Scientist: The target is a histidine kinase from Pseudorhodobacter sp. MZDSW-24AT, possibly just one domain of it.

Target sequence: MIDWSRVQELKTEIGADDFFDVIDVFLQETDAVVARLPNLSDPQSLANDLHFLKGSALNLGFAELAEICQDGEKLMASGVEEMSAQAILDVYARSRRAFLGGIGILAA

Starting minibinder: RRRRRRRRRRRLRRLRREAFNELKGLVKEIREEPGDPEPSQFILQLLLIYLDVLAEIEQRGAEDFTEEELEELFAEAPDRFRRRFRRRIRRR

Co-folded model of the target and the binder:
Amino acid sequence: MIDWSRVQELKTEIGADDFFDVIDVFLQETDAVVARLPNLSDPQSLANDLHFLKGSALNLGFAELAEICQDGEKLMASGVEEMSAQAILDVYARSRRAFLGGIGILAA
Amino acid sequence: RRRRRRRRRRRLRRLRREAFNELKGLVKEIREEPGDPEPSQFILQLLLIYLDVLAEIEQRGAEDFTEEELEELFAEAPDRFRRRFRRRIRRR
Repeated sequence: MIDWSRVQELKTEIGADDFFDVIDVFLQETDAVVARLPNLSDPQSLANDLHFLKGSALNLGFAELAEICQDGEKLMASGVEEMSAQAILDVYARSRRAFLGGIGILAA
Repeated sequence: RRRRRRRRRRRLRRLRREAFNELKGLVKEIREEPGDPEPSQFILQLLLIYLDVLAEIEQRGAEDFTEEELEELFAEAPDRFRRRFRRRIRRR
């Protein structure tokens, strides 16, 4: 689920001229962090990545991703050693597709 | 009046663009540094700081910023970015 009010707010903050360039950098770096999640076995590294993913998700309006990352962060803090990276990957892929489709409409 | 507000909006838009251009340049340098296989957390941190500054500028509206105020907005940014941005806003 995408918080389109946040997306519109973000576009205003960045400015329409630079919006897609900023988004490209965000998505490129978020892609890299998400792609390495299944390979992380160290709980501290995983918690750190979830923290940064939550920050990116909140800024991009990826509300569902932000929630699942926050839940994962809480699980890591409680001592749980294992969580589903696949659930995060699936949420991100859906969110990314919906976001790009939606900003194409906003650009019109 | 209306002409002054329009000039201030153009100046702020230009500053935002120049800050992002410095950020893009720094991102490229970080990605090209040998021996760092996973720079993405650092780059995302830079992006989040950049967006926090843009939000503050938008909240304050079209008011002029002093050089000290601009530097304070980026106080949490790494020195590499702060020095590049400072040079650009001081350029003639």

Colleague: Structures and outcomes here are computed, not measured, with each mutation's effect inferred from how a predicted interface scores.

Scientist: Take E58R. The binder's E58, in helix 2, rests against the target's T12. How does the mutant fare?

Colleague: It is superior by the score and becomes the current lead. R58 forms salt bridges with the target's E9 and E13, though it also nears the target's positive R6. A positive side chain probably suits this acidic patch better. Elsewhere, the binder's R16 gains a hydrogen bond to the backbone of the target's I14.

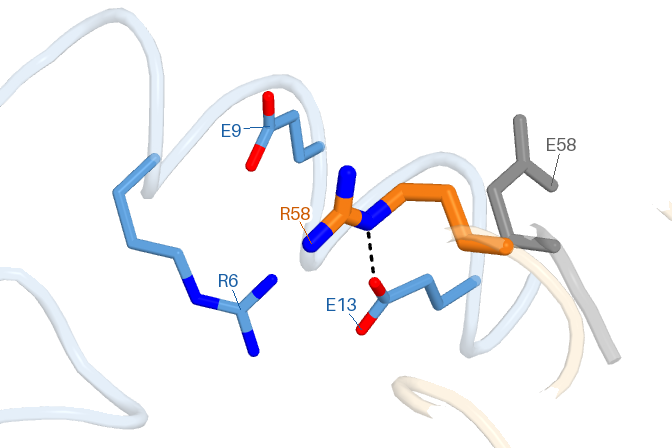
E58R near the target's R6, E9 and E13, with the old binder overlaid on the new pose, the old side chain gray, the new one orange and target residues blue. Here and below, any dashes link polar atoms that lie close in one sampled model; the description keeps to bonds found in a majority of the models.

Scientist: What about R16Q+I43F? R16, in helix 1, has that backbone bond, and I43, in helix 2, lies against the target's E29.

Colleague: The pair is expected to hurt badly, and no reliable binding pose emerges. Glutamine may lack arginine's reach, or phenylalanine may crowd E29, but their effects can't be separated.

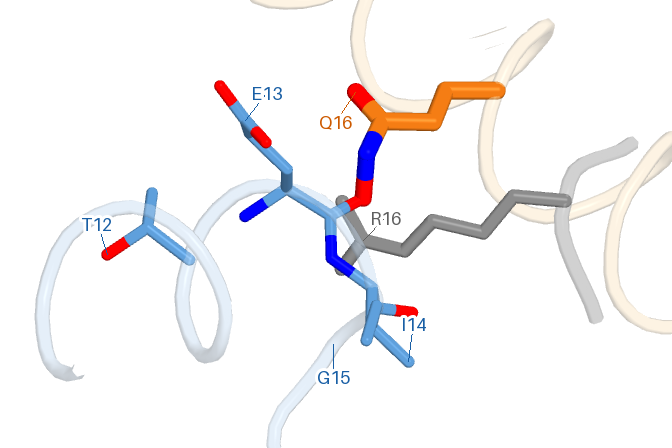
R16Q beside the target's T12, E13, I14 and G15.

Scientist: L54, in helix 2, sits against the target's E13 and I14. What does L54H do?

Colleague: That mutant is far inferior by the score, with no dependable placement on the target. A polar ring is probably a poor substitute for leucine's compact, nonpolar fit against I14.

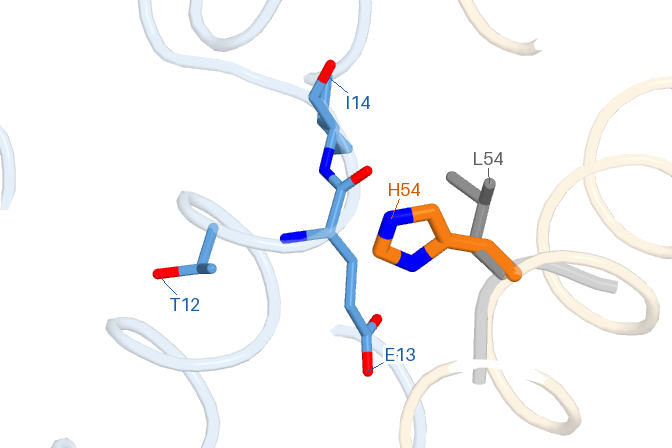
L54H overlaid on the earlier pose, with the target's T12, E13 and I14.

Scientist: And R31Y? This helix 1 arginine forms a salt bridge with the target's E29.

Colleague: Expect it to hurt a great deal, as the complex can no longer be modelled with confidence. Tyrosine has no positive charge to offer E29, which suggests that the salt bridge matters.

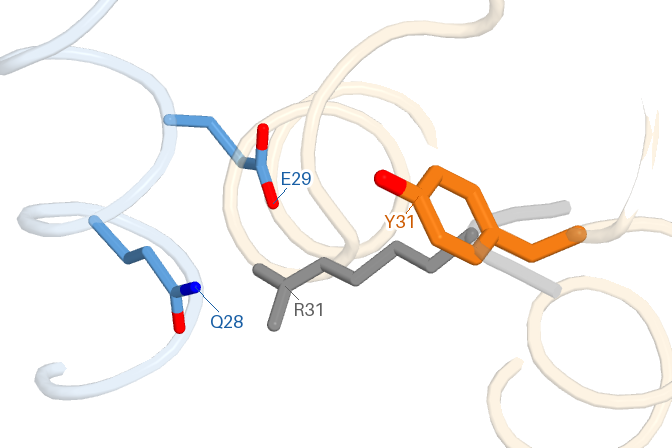
R31Y overlaid on the earlier pose, with the target's Q28 and E29.

Scientist: Consider L54F+A55Y. L54 contacts the target's E13 and I14, while its neighbor A55 only grazes E13.

Colleague: By the score this is far inferior, and its docking is uncertain. The added bulk may not fit. Both rings tried at 54 accompany large setbacks, although here the tyrosine could be responsible.

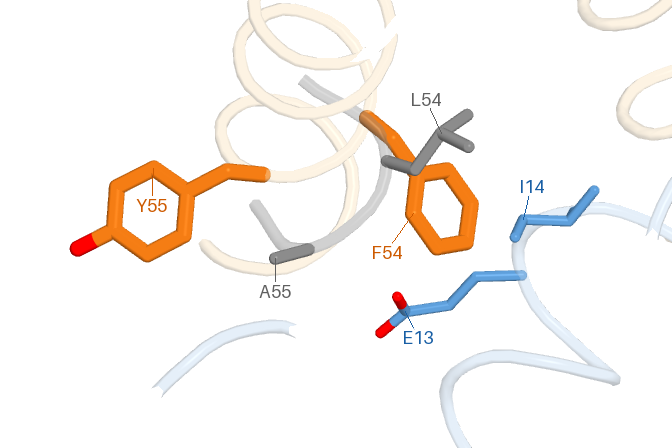
L54F+A55Y overlaid on the earlier pose, with the target's E13 and I14.

Scientist: How about L48F? In helix 2, L48 leans on the target's F26 and N59.

Colleague: It is expected to help and carries forward. F48 keeps F26 and exchanges N59 for the target's F52, G55 and S56. Its flat ring plausibly joins the two aromatics and fills the room left by glycine's missing side chain. The binder's Q41 also gains a hydrogen bond to the target's N48.

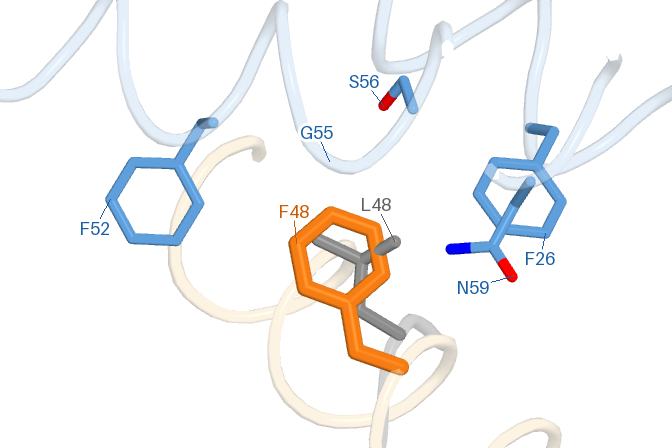
L48F among the target's F26, F52, G55, S56 and N59.

Scientist: P37 lies in a binder loop, with no consistent target contact. What happens with P37D?

Colleague: The score is essentially unchanged, so proline stays. Aspartate finds no lasting partner either, which may explain the indifference.

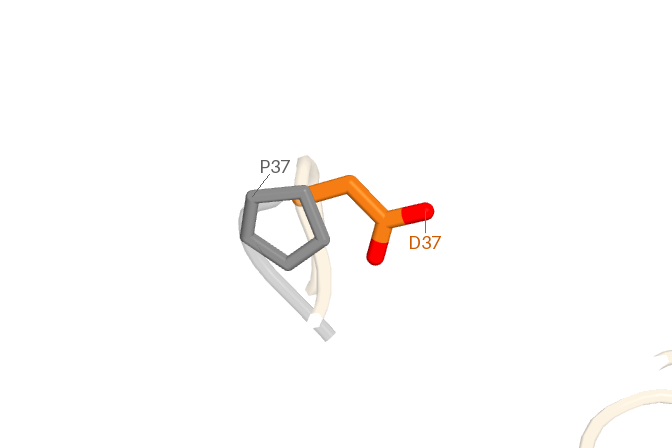
P37D, with no target residue near enough to draw.

Scientist: Take F20W+A55S. F20, in helix 1, covers the target's D18, D21 and V22, and A55 just brushes the target's E13.

Colleague: This mutant is superior by the score and is now the current lead. W20 keeps those contacts, reaches the target's V25 and hydrogen-bonds to D21, while S55 still only skims E13. Tryptophan's broad ring and NH group seem suited to a surface mixing valines and acids, but neither mutation is tested alone.

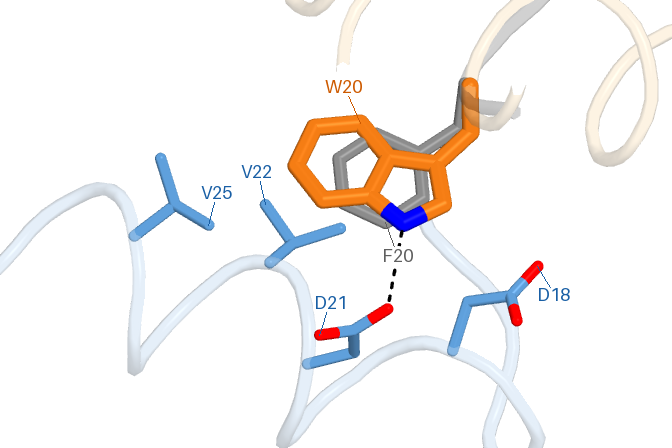
F20W with the target's D18, D21, V22 and V25.

Scientist: What of F48I+R58Q? F48 touches the target's F26, F52, G55 and S56, and R58 pairs with the target's E9 and E13.

Colleague: Together they are expected to hurt. I48 retains only G55, and Q58 touches E13 without any salt bridge. Losing the aromatic packing, the charge pairing or both could account for it.

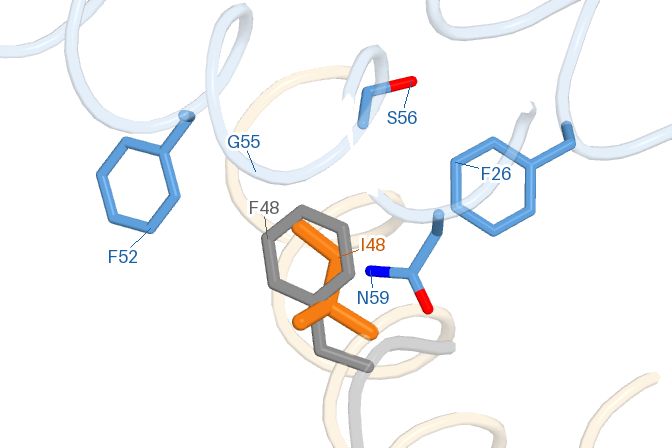
F48I with the target's F26, F52, G55, S56 and N59.

Scientist: Q45, in helix 2, rests on the target's F52. How does Q45E compare?

Colleague: It is about level with the current lead and isn't kept. Glutamate makes the same contact, probably because the two side chains are so alike in shape.

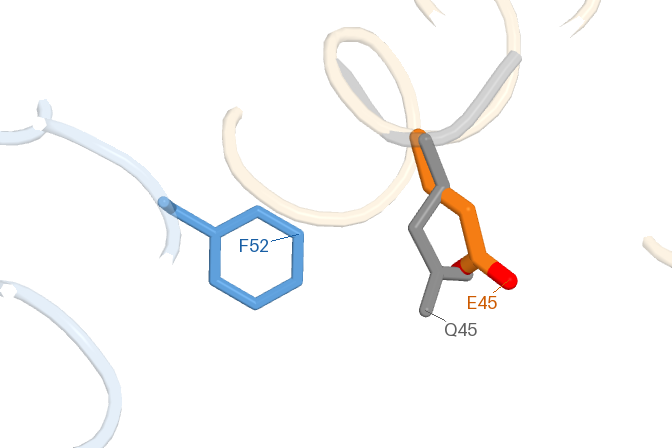
Q45E beside the target's F52.

Scientist: And D36R, at a binder loop position with no regular target contact?

Colleague: No real effect is expected, and aspartate remains. The arginine doesn't engage the target either, so reversing the charge here seems to matter little.

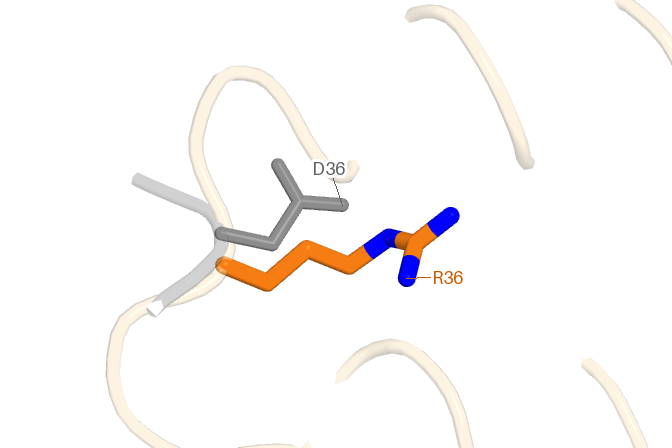
D36R, with no target residue within drawing range.

Scientist: Consider L44M+F48Y. L44, in helix 2, meets the target's F26, E29 and F52, and F48 meets the target's F26, F52, G55 and S56.

Colleague: The mutant is inferior by the score. M44 keeps leucine's contacts and adds S56. Y48 touches F26 and the target's N59 and hydrogen-bonds to the backbone of S56, but leaves F52 and G55. The binder's Q41 also loses its bond to the target's N48. The hydroxyl may pull the ring out of place, though methionine could contribute.

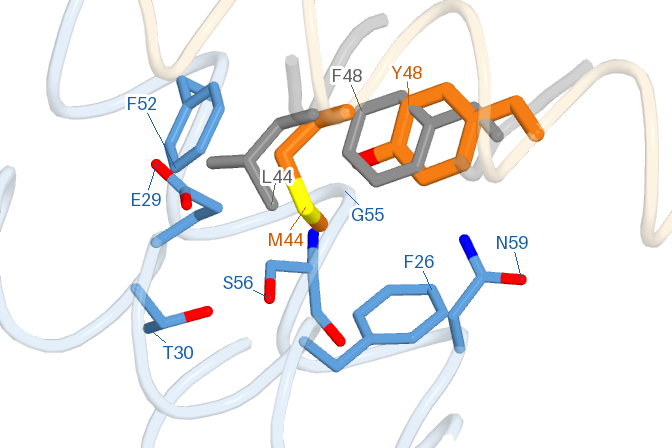
L44M+F48Y with the target's F26, E29, T30, F52, G55, S56 and N59.

Scientist: L51, in helix 2, nestles among the target's L10, I14, F26 and N59. What does L51E do?

Colleague: It is expected to hurt severely, leaving no trustworthy pose. The likely cause is the cost of burying a negative charge in a mostly hydrophobic pocket.

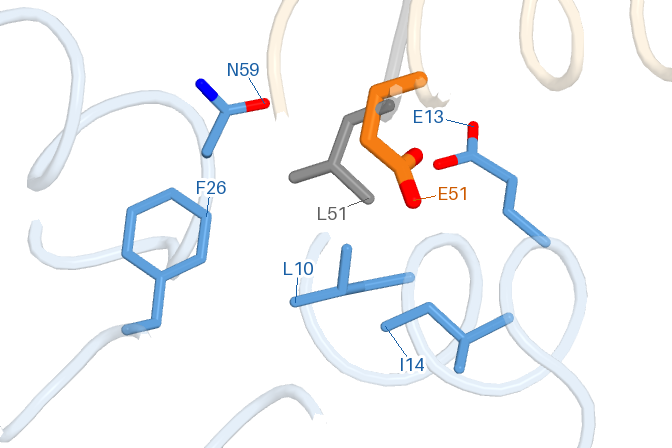
L51E overlaid on the earlier pose, with the target's L10, E13, I14, F26 and N59.

Scientist: How about I30L+Q41H? I30, in helix 1, has no stable target contact. Q41, in helix 2, hydrogen-bonds to the target's N48 and D49 and lies against its F52.

Colleague: The score rates it superior, and both mutations enter the current lead. H41 keeps glutamine's contacts, L30 stays off the target, and the binder's R31 gains packing against the target's Q28. Histidine may pair hydrogen bonding with a better fit on F52, but the contacts don't clearly explain the gain or show which mutation supplies it.

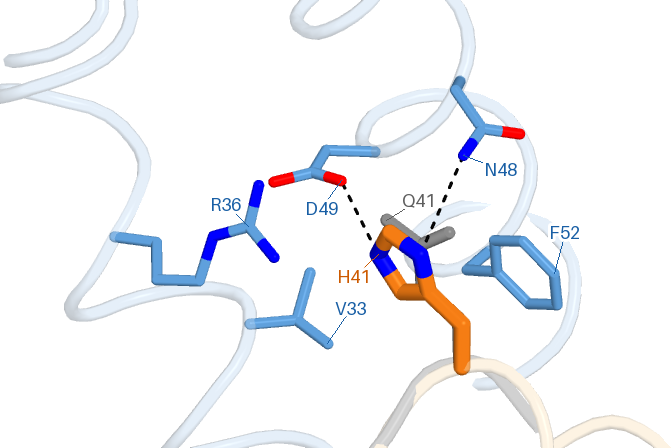
Q41H with the target's V33, R36, N48, D49 and F52.

Scientist: Take L44A+R58M. L44 touches the target's F26, E29 and F52, while R58 at this stage simply rests on the target's E13.

Colleague: That is far inferior by the score. A44 reaches only F52, M58 still touches E13, and the binder's H41 loses contact with F52. Alanine probably leaves a gap in the interface, though removing the positive charge at 58 may also count.

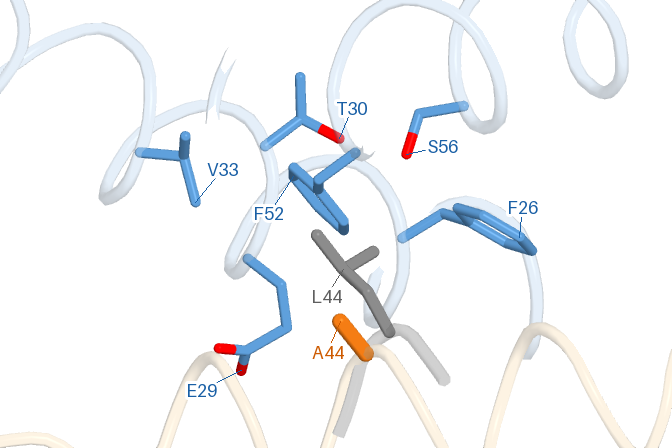
L44A with the target's F26, E29, T30, V33, F52 and S56.

Scientist: What about E22Q+R90A? Neither E22, in helix 1, nor R90, in a loop near the binder's end, consistently touches the target.

Colleague: The combination is expected to hurt. The replacements make no lasting target contacts either, so the interface offers no explanation.

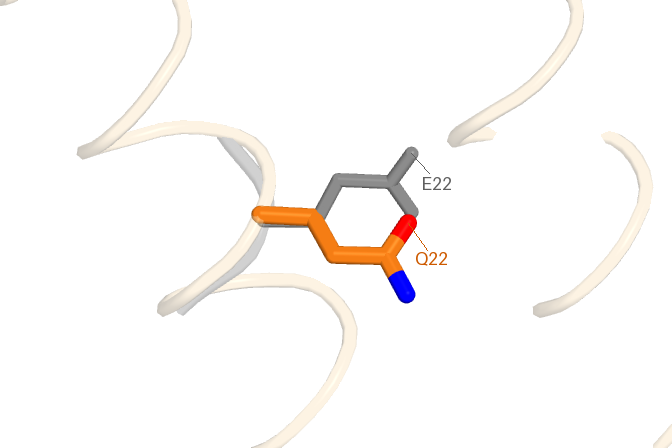
E22Q, with no target residue close enough to show.

Scientist: H41 hydrogen-bonds to the target's N48 and D49 and sits against its F52. And H41I?

Colleague: By the score, it is far inferior. I41 touches the target's R36 and F52 but cannot make those hydrogen bonds, and the binder's R17 loses its salt bridges to the target's D17 and D18. Since glutamine and histidine both make the hydrogen bonds, a polar anchor here probably helps seat the whole binder.

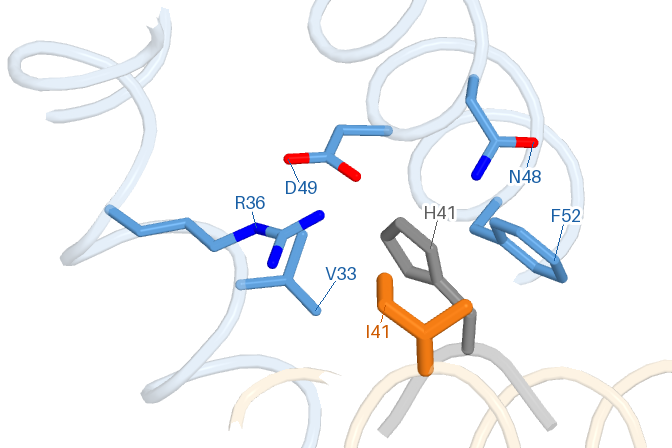
H41I with the target's V33, R36, N48, D49 and F52.

Scientist: Consider V27N+F48H. V27, in helix 1, meets the target's V25, and F48 contacts the target's F26, F52, G55 and S56.

Colleague: These are expected to hurt greatly. N27 only grazes V25 and the target's E29. H48 touches G55 and hydrogen-bonds to S56 but loses both aromatics, and the binder's L47 comes off V25. Both mutations put polar groups on hydrophobic surfaces, so either could be responsible.

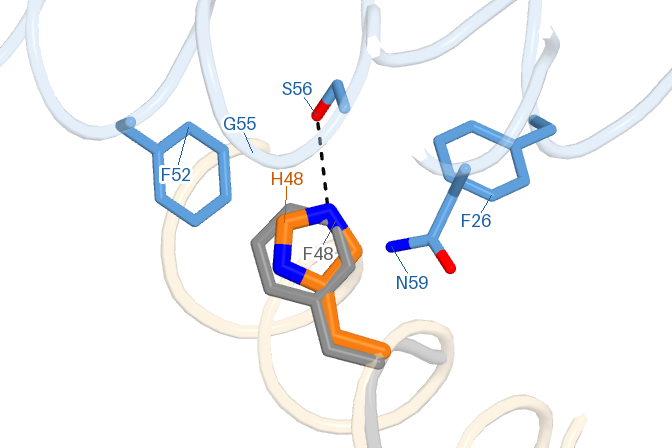
F48H with the target's F26, F52, G55, S56 and N59.

Scientist: What does Q45E do in the current lead, where Q45 only brushes the target's F52?

Colleague: The score is about the same, so glutamine stays. E45 makes equally light contact, suggesting that this position contributes little.

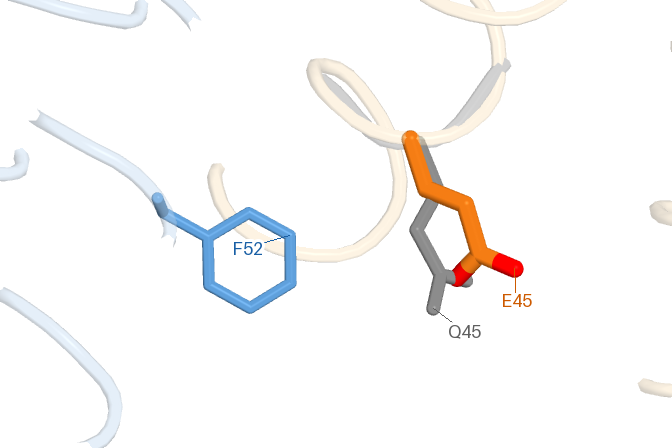
Q45E next to the target's F52.

Scientist: Which design comes out best overall?

Colleague: The one carrying F20W+I30L+Q41H+L48F+A55S+E58R. It is far superior to the start by the score, and its interface is predicted with confidence.

Final sequence: RRRRRRRRRRRLRRLRREAWNELKGLVKELREEPGDPEPSHFILQLLFIYLDVLSEIRQRGAEDFTEEELEELFAEAPDRFRRRFRRRIRRR

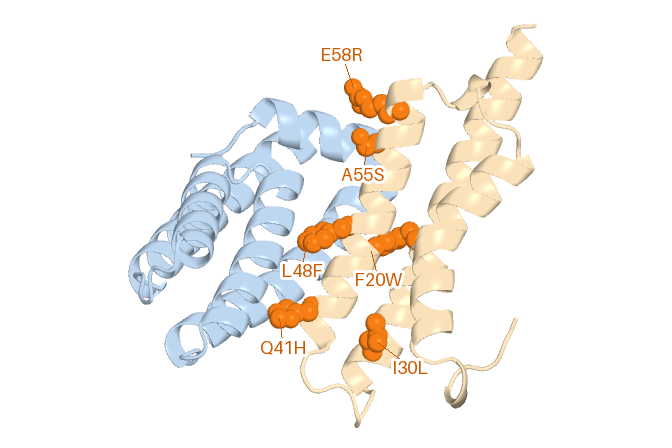
The whole final complex, with the target pale blue, the binder pale orange and side chains that differ from the start as orange spheres.

Scientist: So what does this target want from a binder?

Colleague: The predictions favor a hydrophobic core with polar partners around it. The binder's L44, L47, F48, L51 and L54 cover a surface that includes the target's L10, I14, V25, F26 and F52. Phenylalanine looks best among the residues tried at 48, and leucine at 44, 51 and 54. On helix 1, tryptophan at 20 and valine at 27 extend the packing over the target's V25, though neither is tested in isolation.

Around that core, the predictions favor positive side chains facing the target's acids: the binder's R17 by D17 and D18, K24 by D21, R31 by E29 and R58 by E13. The binder's R16 bonds to the target's backbone, and its E38 pairs with the target's R36. Position 41 appears to need a hydrogen-bonding side chain, histidine or glutamine, for the target's N48 and D49.

They argue against a charge at 51, a nonpolar residue at 41 and removing the charge at 31. Rings at 54, a tiny side chain at 44 and polar groups at 27 or 48 also look unfavorable, though most of that evidence comes from paired mutations. Binder positions 36, 37 and 45 tolerate the substitutions tried, but the result for E22Q+R90A shows that even residues off the interface can affect the prediction.